Substitutions at the interface of a nanobody with a Flavivirga OmpH family protein

The starting design was a nanobody that lay against a helical surface of its target, an OmpH family outer membrane protein from Flavivirga, mainly by way of CDR2. All structures and effects on binding were computed, not measured. Residues are numbered sequentially along each chain, without an antibody scheme.

Target: MNLQKTILSLLFFIIASSVTFAQQDVDSQINDLIKKDNVMLTENDKSLKLTEEQTLKLKEAYKKLVLFENDLPRSKKKKKEAYREAMTPILSETMAYKRSLLTSKQLAAYNAYDAR

Starting design: QVQLQESGGGLVQAGGSLRLSCAAAGRSISEFSMGWFRQAPGKEREFVGTMFRILKTIYYADSVKGRFIISRDNAKNTVYLQMNSLKPEDTAVYYCAAVNVDSSTGRLEQYWGQGTQVTVSS

Structure prediction before any mutation:
């Protein structure tokens, strides 16, 4: 799957989830993102769950993402287009990093879930 | 547009070191995530490492982790790949890439250099 499709899919998912991140502390938001990753990876094969090393690395990247989103001006959070524009660069980097951490089997499972 | 020019390749004995440079012209490297890739004859292009623009995380392929170091010099608009403890398996054409996602359109910008040959003799 190409990078552009991946970025748009993640951005749409975050917008569709509304303001859930704004109502939780940073650690809870990070854990929710990891949980969603594991749902995607393990839909058909539970052995494809993120390893402990993958989880630690991904949590570090997700912390930067969450803090970036928390620091956005409220005006940018209220308009979908402004929010998408502000978030797209860090989301694209986060998705590229995530994909670089996944094994070939994990990546195939993730892509299969995303194509639904 | 950004133009990327790799340099610093050559022939080196196993265990040796080389530093590759990737000089950029036209736009600042600070606008991009900068990465290194390589391609050995008859093989597909392989990821070596990347320096993400926003995350500031530097990530390396397992095959080079601990031996290769990516750095940048914004004043010279140049990214480096320091390659240490070189092995014959590192023989390849090395490419520099600059990647950015346009925030207004979501489109991927990708620019590649011409490549520089690294040959590691046993």
């Amino acid at each position: 799957m190409n990078l552009q499709k991946t970025i748009l899919s993640l951005l749409f998912f975050i917008i569709a989830s509304s303001v859930t991140f704004a109502q939780q502390d940073v650690d809870s938001q990070i854990n929710d993102l990891i949980k969603k990753d594991n749902v995607m990876l393990t839909e058909n094969d539970k052995s494809l769950k993120l390893t402990e090393e993958q989880t630690l690395k991904l949590k570090e990247a997700y912390k930067k993402l969450v803090l970036f989103e928390n620091d956005l001006p409220r005006s940018k959070k209220k308009k979908k287009e402004a929010y998408r524009e502000a978030m797209t660069p860090i989301l694209s980097e986060t998705m590229a990093y995530k994909r670089s951490l996944l094994t070939s089997k994990q990546l195939a499972a993730y892509n299969a879930y995303d194509a639904r | 547009q950004v133009q990327l020019q790799e340099s610093g390749g050559g022939l080196v004995q196993a265990g040796g070191s080389l530093r590759l440079s990737c000089a950029a012209a036209g736009r600042s490297i600070s606008e991009f995530s900068m990465g290194w890739f390589r391609q050995a004859p008859g093989k597909e292009r392989e990821f070596v490492g990347t320096m993400f623009r926003i995350l500031k995380t530097i990530y390396y392929a397992d095959s080079v982790k601990g031996r290769f170091i990516i750095s940048r010099d914004n004043a010279k608009n140049t990214v480096y790949l320091q390659m240490n403890s070189l092995k014959p398996e590192d023989t390849a054409v090395y490419y520099c890439a600059a990647v950015n996602v346009d925030s207004s359109t979501g489109r991927l910008e990708q620019y590649w250099g011409q490549g520089t040959q690294v040959t590691v003799s046993s």

The target's Glu93 formed hydrogen bonds with the binder's Ser33 and the backbone of Arg53, Ile54 and Leu55. Around it, CDR2 side chains covered the target from Pro89 to Leu101 and reached Lys64. In CDR3, Val101 and Ser103 rested on the target between Glu85 and Ser92, and the Gly106 backbone bonded to target Gln4. Each design was built from, and compared with, the best so far, called the incumbent.

The first design changed leucine 55 to serine and serine 103 to histidine. The leucine had packed against target Lys64, Ile90 and Glu93, and the serine against Glu85 and Pro89. The pair was expected to hurt binding. No reliable pose emerged; lost hydrophobic packing was a possible cause, though neither substitution was isolated.

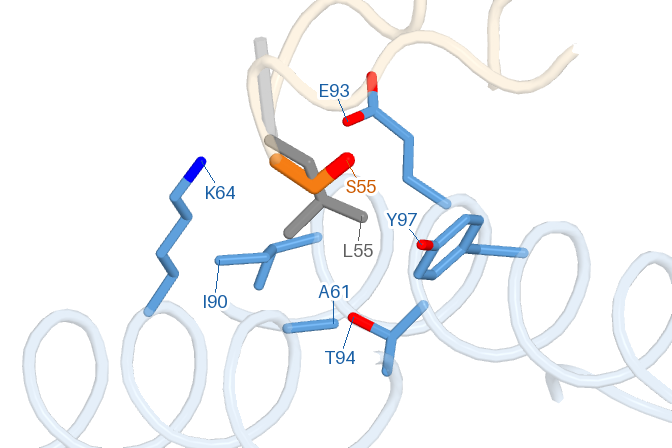
Leucine 55 to serine, overlaid on the earlier pose, with the old side chain gray, the new one orange and target residues, including Lys64, Ile90 and Glu93, blue. Dashes in these pictures mark polar contacts in a single prediction; only those that persist from model to model count as bonds in the text.

Threonine 57 to isoleucine altered a CDR2 residue that had touched only target Tyr97. This was expected to help greatly, and the design became the incumbent. Ile57 kept Tyr97 and added target Glu60 and Ala61, while the binder's Leu55 also gained Ala61. The longer, nonpolar side chain probably bridged the two helical stretches better.

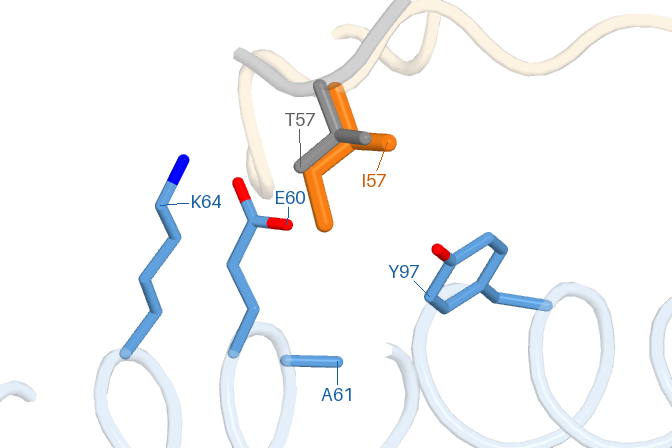
Threonine 57 to isoleucine, with target Glu60, Ala61 and Tyr97.

In CDR1, isoleucine 29 to valine shortened a residue with no lasting target contact. Predicted binding was essentially unchanged, and the incumbent stayed. Valine made no lasting contact either, which likely explained the indifference.

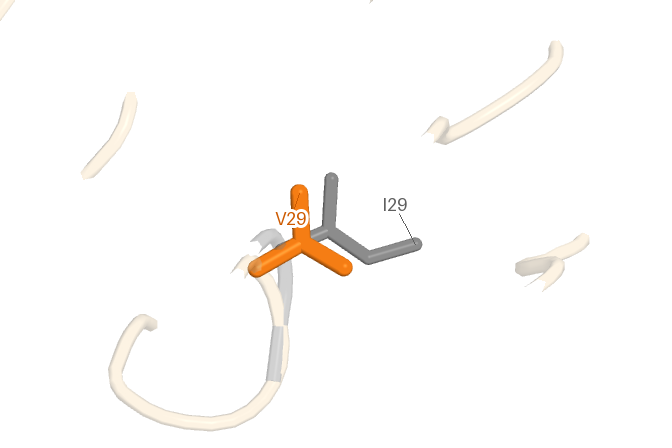
Isoleucine 29 to valine, with no target residue near enough to draw.

Leucine 55 to arginine was paired with tyrosine 59 to glycine, both in CDR2. The leucine had lain against target Ala61, Lys64, Ile90 and Glu93, and the tyrosine against Tyr97, Ser100 and Leu101. The combination was expected to hurt severely, and the binder could not be placed with confidence. A positive charge near Lys64, the missing ring, or both may have been responsible.

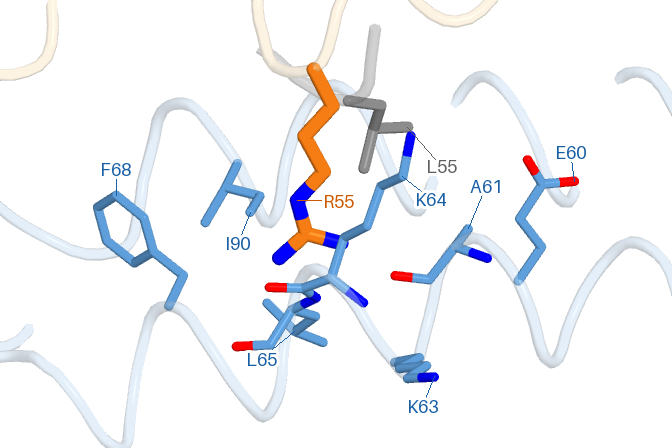
Leucine 55 to arginine, overlaid on the earlier pose near target Ala61, Lys64 and Ile90.

Tyrosine 59 to phenylalanine removed the hydroxyl from a residue hydrogen-bonded to the backbone of target Ser100. It was expected neither to help nor to hurt, and was not kept. The bond disappeared but packing against target Tyr97, Ser100 and Leu101 survived, suggesting that the ring mattered more.

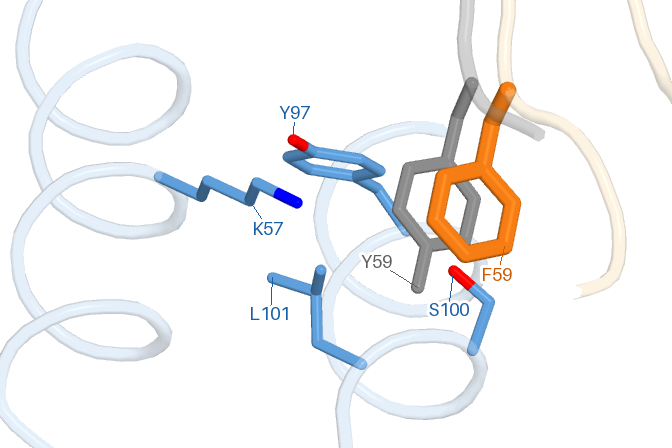
Tyrosine 59 to phenylalanine, with target Tyr97, Ser100 and Leu101.

Another design combined phenylalanine 52 to valine with leucine 55 to isoleucine. Both CDR2 residues had flanked target Glu93, the phenylalanine also meeting Ala96 and Tyr97. Together the substitutions were expected to hurt badly. With no dependable pose, it could only be inferred that a lost ring or altered branching spoiled the fit.

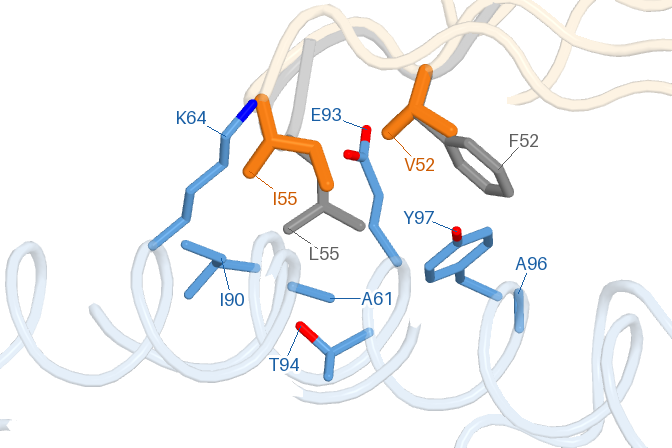
Phenylalanine 52 to valine and leucine 55 to isoleucine, overlaid on the earlier pose near target Ile90, Glu93 and Tyr97.

Serine 33 to histidine replaced the CDR1 hydrogen-bond partner of target Glu93. Alone, it was expected to hurt greatly, and it left the pose uncertain. The imidazole ring was probably too bulky for a site that suited a small hydroxyl.

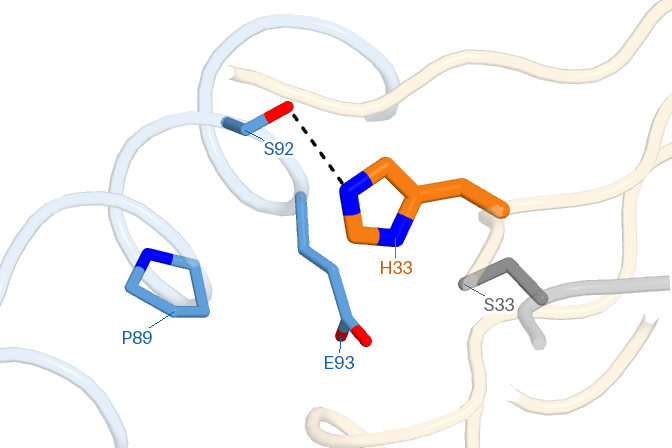
Serine 33 to histidine, with target Pro89, Ser92 and Glu93.

Isoleucine 57 to glycine came with valine 101 to isoleucine. The isoleucine had spanned target Glu60, Ala61 and Tyr97, while the valine touched Ser92. This design was expected to hurt binding substantially. Gly57 merely grazed target Lys64, and the binder's Tyr59 lost its packing against target Ser100 and Leu101. These losses apparently outweighed a contact that Ile101 added with target Thr88.

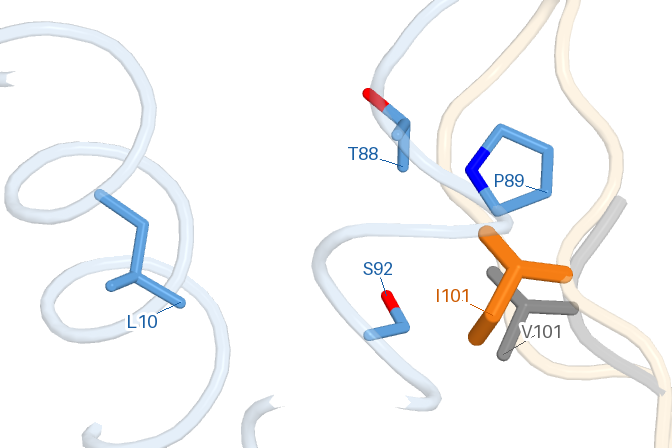
Valine 101 to isoleucine, with target Thr88, Pro89 and Ser92.

Isoleucine 57 to serine altered the same bridging residue, alongside leucine 108 to arginine at a CDR3 position without persistent target contact. The two were expected to hurt heavily. No trustworthy pose was found, plausibly because serine was too small and polar, although the arginine may have contributed.

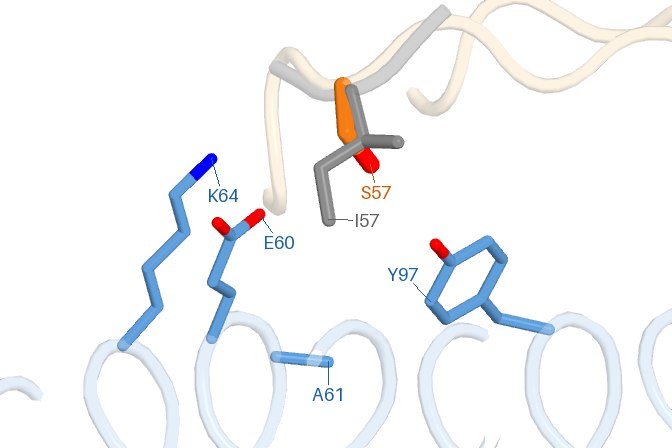
Isoleucine 57 to serine, with target Glu60, Ala61 and Tyr97.

Isoleucine 57 to valine took one carbon from the side chain between target Glu60, Ala61 and Tyr97. It was expected to hurt sharply, and no clear pose remained. Isoleucine's reach seemed important, but the contacts did not explain why the similarly sized threonine had supported a pose.

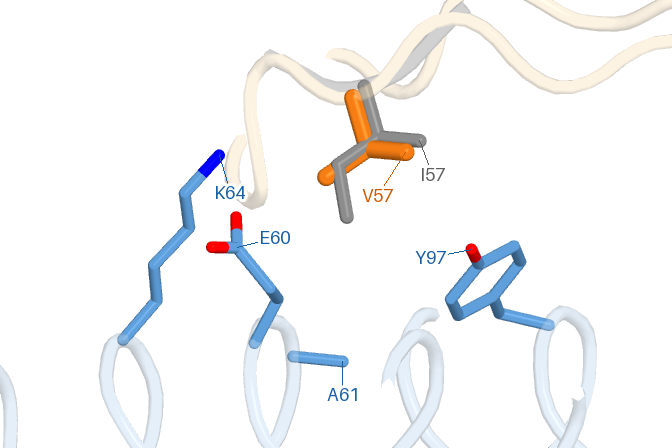
Isoleucine 57 to valine, with target Glu60, Ala61 and Tyr97.

Leucine 55 to phenylalanine was joined by serine 104 to proline in CDR3. The leucine had sat among target Ala61, Lys64, Ile90 and Glu93, whereas the serine only brushed Glu85. The pairing was expected to hurt severely and gave no reliable placement. The ring may have crowded its site, or proline may have distorted CDR3.

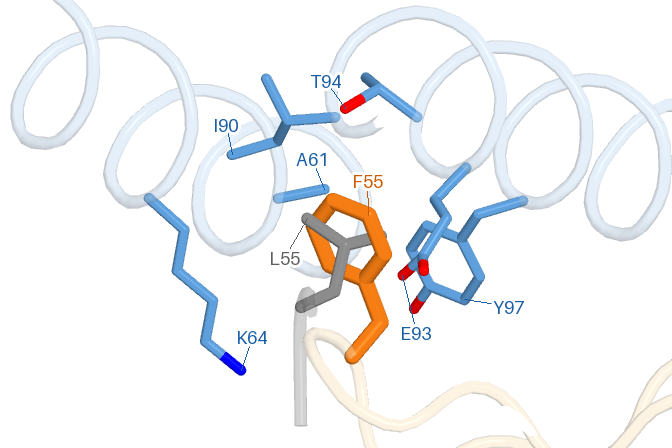
Leucine 55 to phenylalanine, with target Ala61, Lys64, Ile90 and Glu93.

Next came arginine 53 to tyrosine with serine 104 to asparagine. The arginine had bonded to target Glu93 through its backbone, and the serine had skimmed Glu85. These were expected to hurt a great deal. Yet Tyr53 kept the bond and Asn104 lightly touched target Arg84 and Glu85, so the contacts offered no explanation.

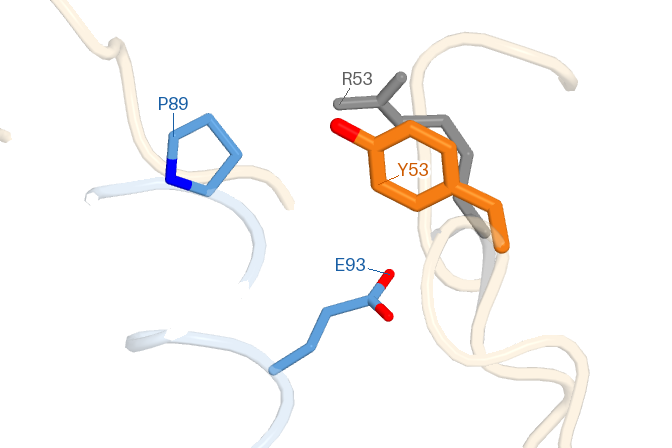
Arginine 53 to tyrosine, with target Pro89 and Glu93.

Phenylalanine 52 to tyrosine was combined with isoleucine 54 to leucine. The former residue had packed against target Glu93, Ala96 and Tyr97, the latter against Pro89, Ile90 and Glu93. The pair was expected to help, and both entered the incumbent. Tyr52 lost only Ala96, Leu54 retained its predecessor's contacts, and the binder's Lys56 gained a backbone hydrogen bond to target Lys64. CDR2 may have settled more favorably, though neither substitution could be credited alone.

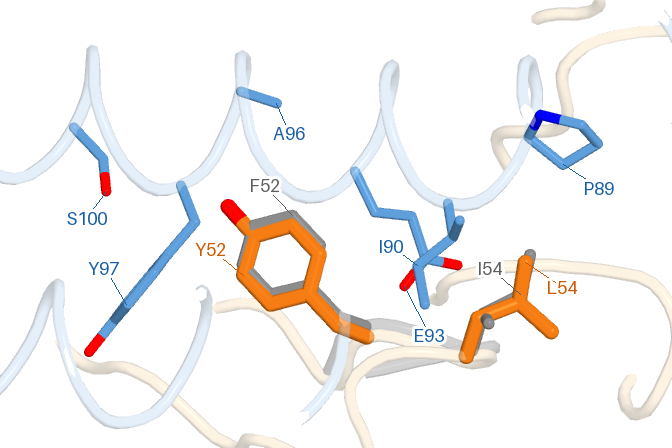
Phenylalanine 52 to tyrosine and isoleucine 54 to leucine, with target Pro89, Ile90, Glu93 and Tyr97.

Arginine 53 to lysine preserved the charge of a residue whose backbone bonded to target Glu93. The exchange was expected to hurt. Because the bond persisted, the cause was unclear; arginine's side chain perhaps supported the loop's shape.

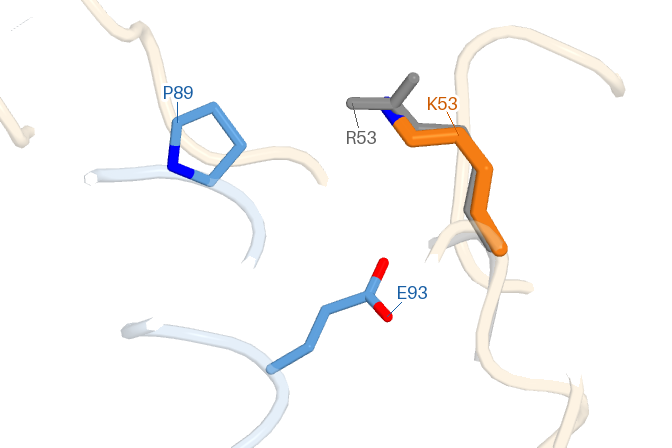
Arginine 53 to lysine, with target Pro89 and Glu93.

Arginine 53 to lysine was then paired with leucine 55 to asparagine. Both backbones had bonded to target Glu93, and the leucine by now packed against Ala61, Ile90, Glu93 and Tyr97. This was expected to hurt greatly, with no secure pose. The penalty exceeded that of lysine alone, suggesting that a polar amide suited this largely hydrophobic site poorly.

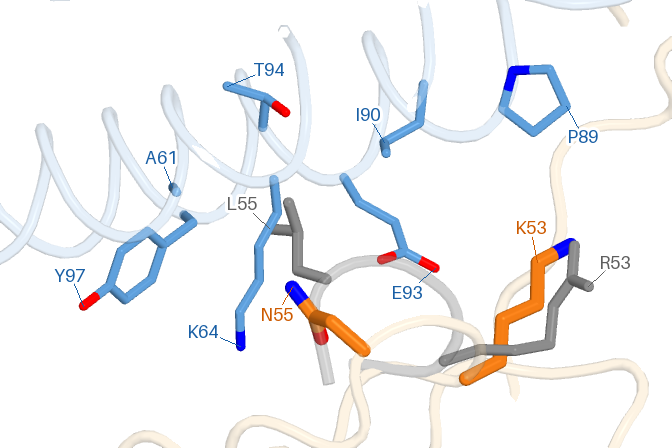
Arginine 53 to lysine and leucine 55 to asparagine, overlaid on the earlier pose near target Ala61, Ile90 and Glu93.

In CDR3, asparagine 100 to phenylalanine replaced a residue with no sustained target contact. It was expected to help and was carried into the incumbent. Phe100 made no sustained contact either, but its neighbor Val101 gained target Pro89, so the ring may have acted by repositioning the loop.

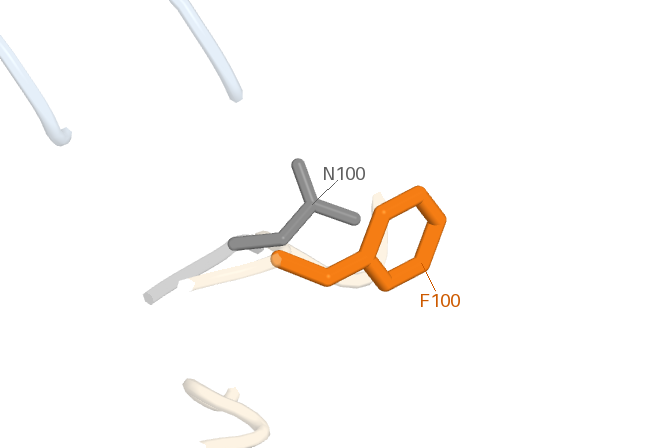
Asparagine 100 to phenylalanine, with no target residue near enough to draw.

Arginine 53 to serine accompanied tyrosine 59 to proline. The arginine's backbone had bonded to target Glu93, and the tyrosine had covered Tyr97, Ser100 and Leu101. The substitutions were expected to hurt badly. Ser53 kept its bond, but Pro59 reached only Tyr97. Reduced packing probably contributed, as might the loss of arginine.

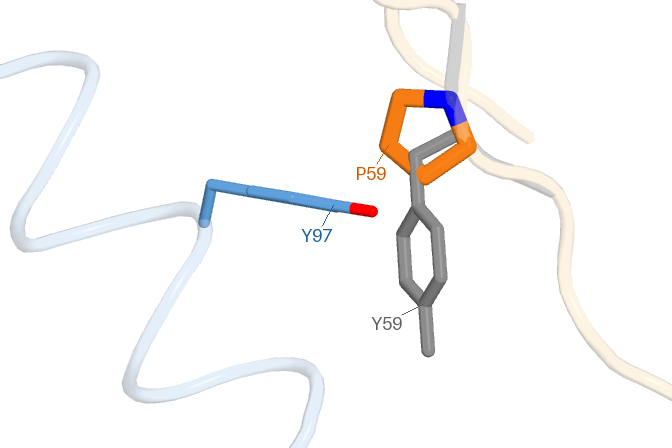
Tyrosine 59 to proline beside target Tyr97, with the old binder overlaid on the new pose.

The best design overall carried threonine 57 to isoleucine, phenylalanine 52 to tyrosine, isoleucine 54 to leucine and asparagine 100 to phenylalanine. It was predicted to bind far better than the start, with a confidently modelled interface.

Final design: QVQLQESGGGLVQAGGSLRLSCAAAGRSISEFSMGWFRQAPGKEREFVGTMYRLLKIIYYADSVKGRFIISRDNAKNTVYLQMNSLKPEDTAVYYCAAVFVDSSTGRLEQYWGQGTQVTVSS

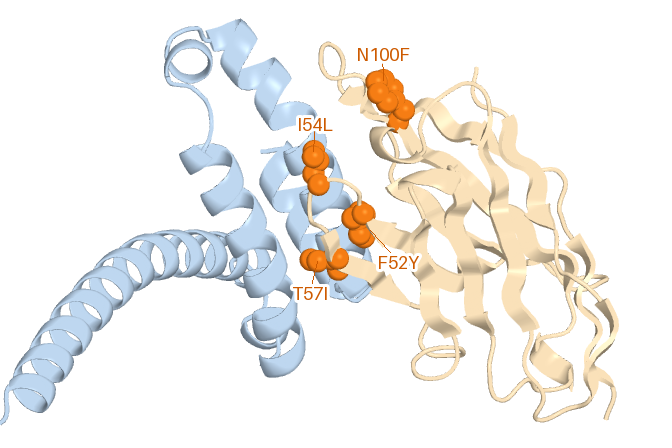
The final complex, with the target pale blue, the binder pale orange and the substituted side chains as orange spheres.

The predictions favored a binder that surrounded target Glu93 with hydrogen bonds from a small Ser33 and the backbone of residues 53 to 55. Beside these, they favored Leu55 and especially Ile57 as nonpolar bridges between the target's helical stretches, and an aromatic ring at binder position 59, with its hydroxyl optional. The binder's Tyr52 and Leu54 were preferred as a pair, and Arg53 and Phe100 apparently for indirect reasons. The changes to avoid in the binder were histidine at 33, a shorter side chain at 57 and replacement of Arg53. Replacing Leu55 or removing the ring at 59 also looked unfavorable, although each was seen only alongside another substitution.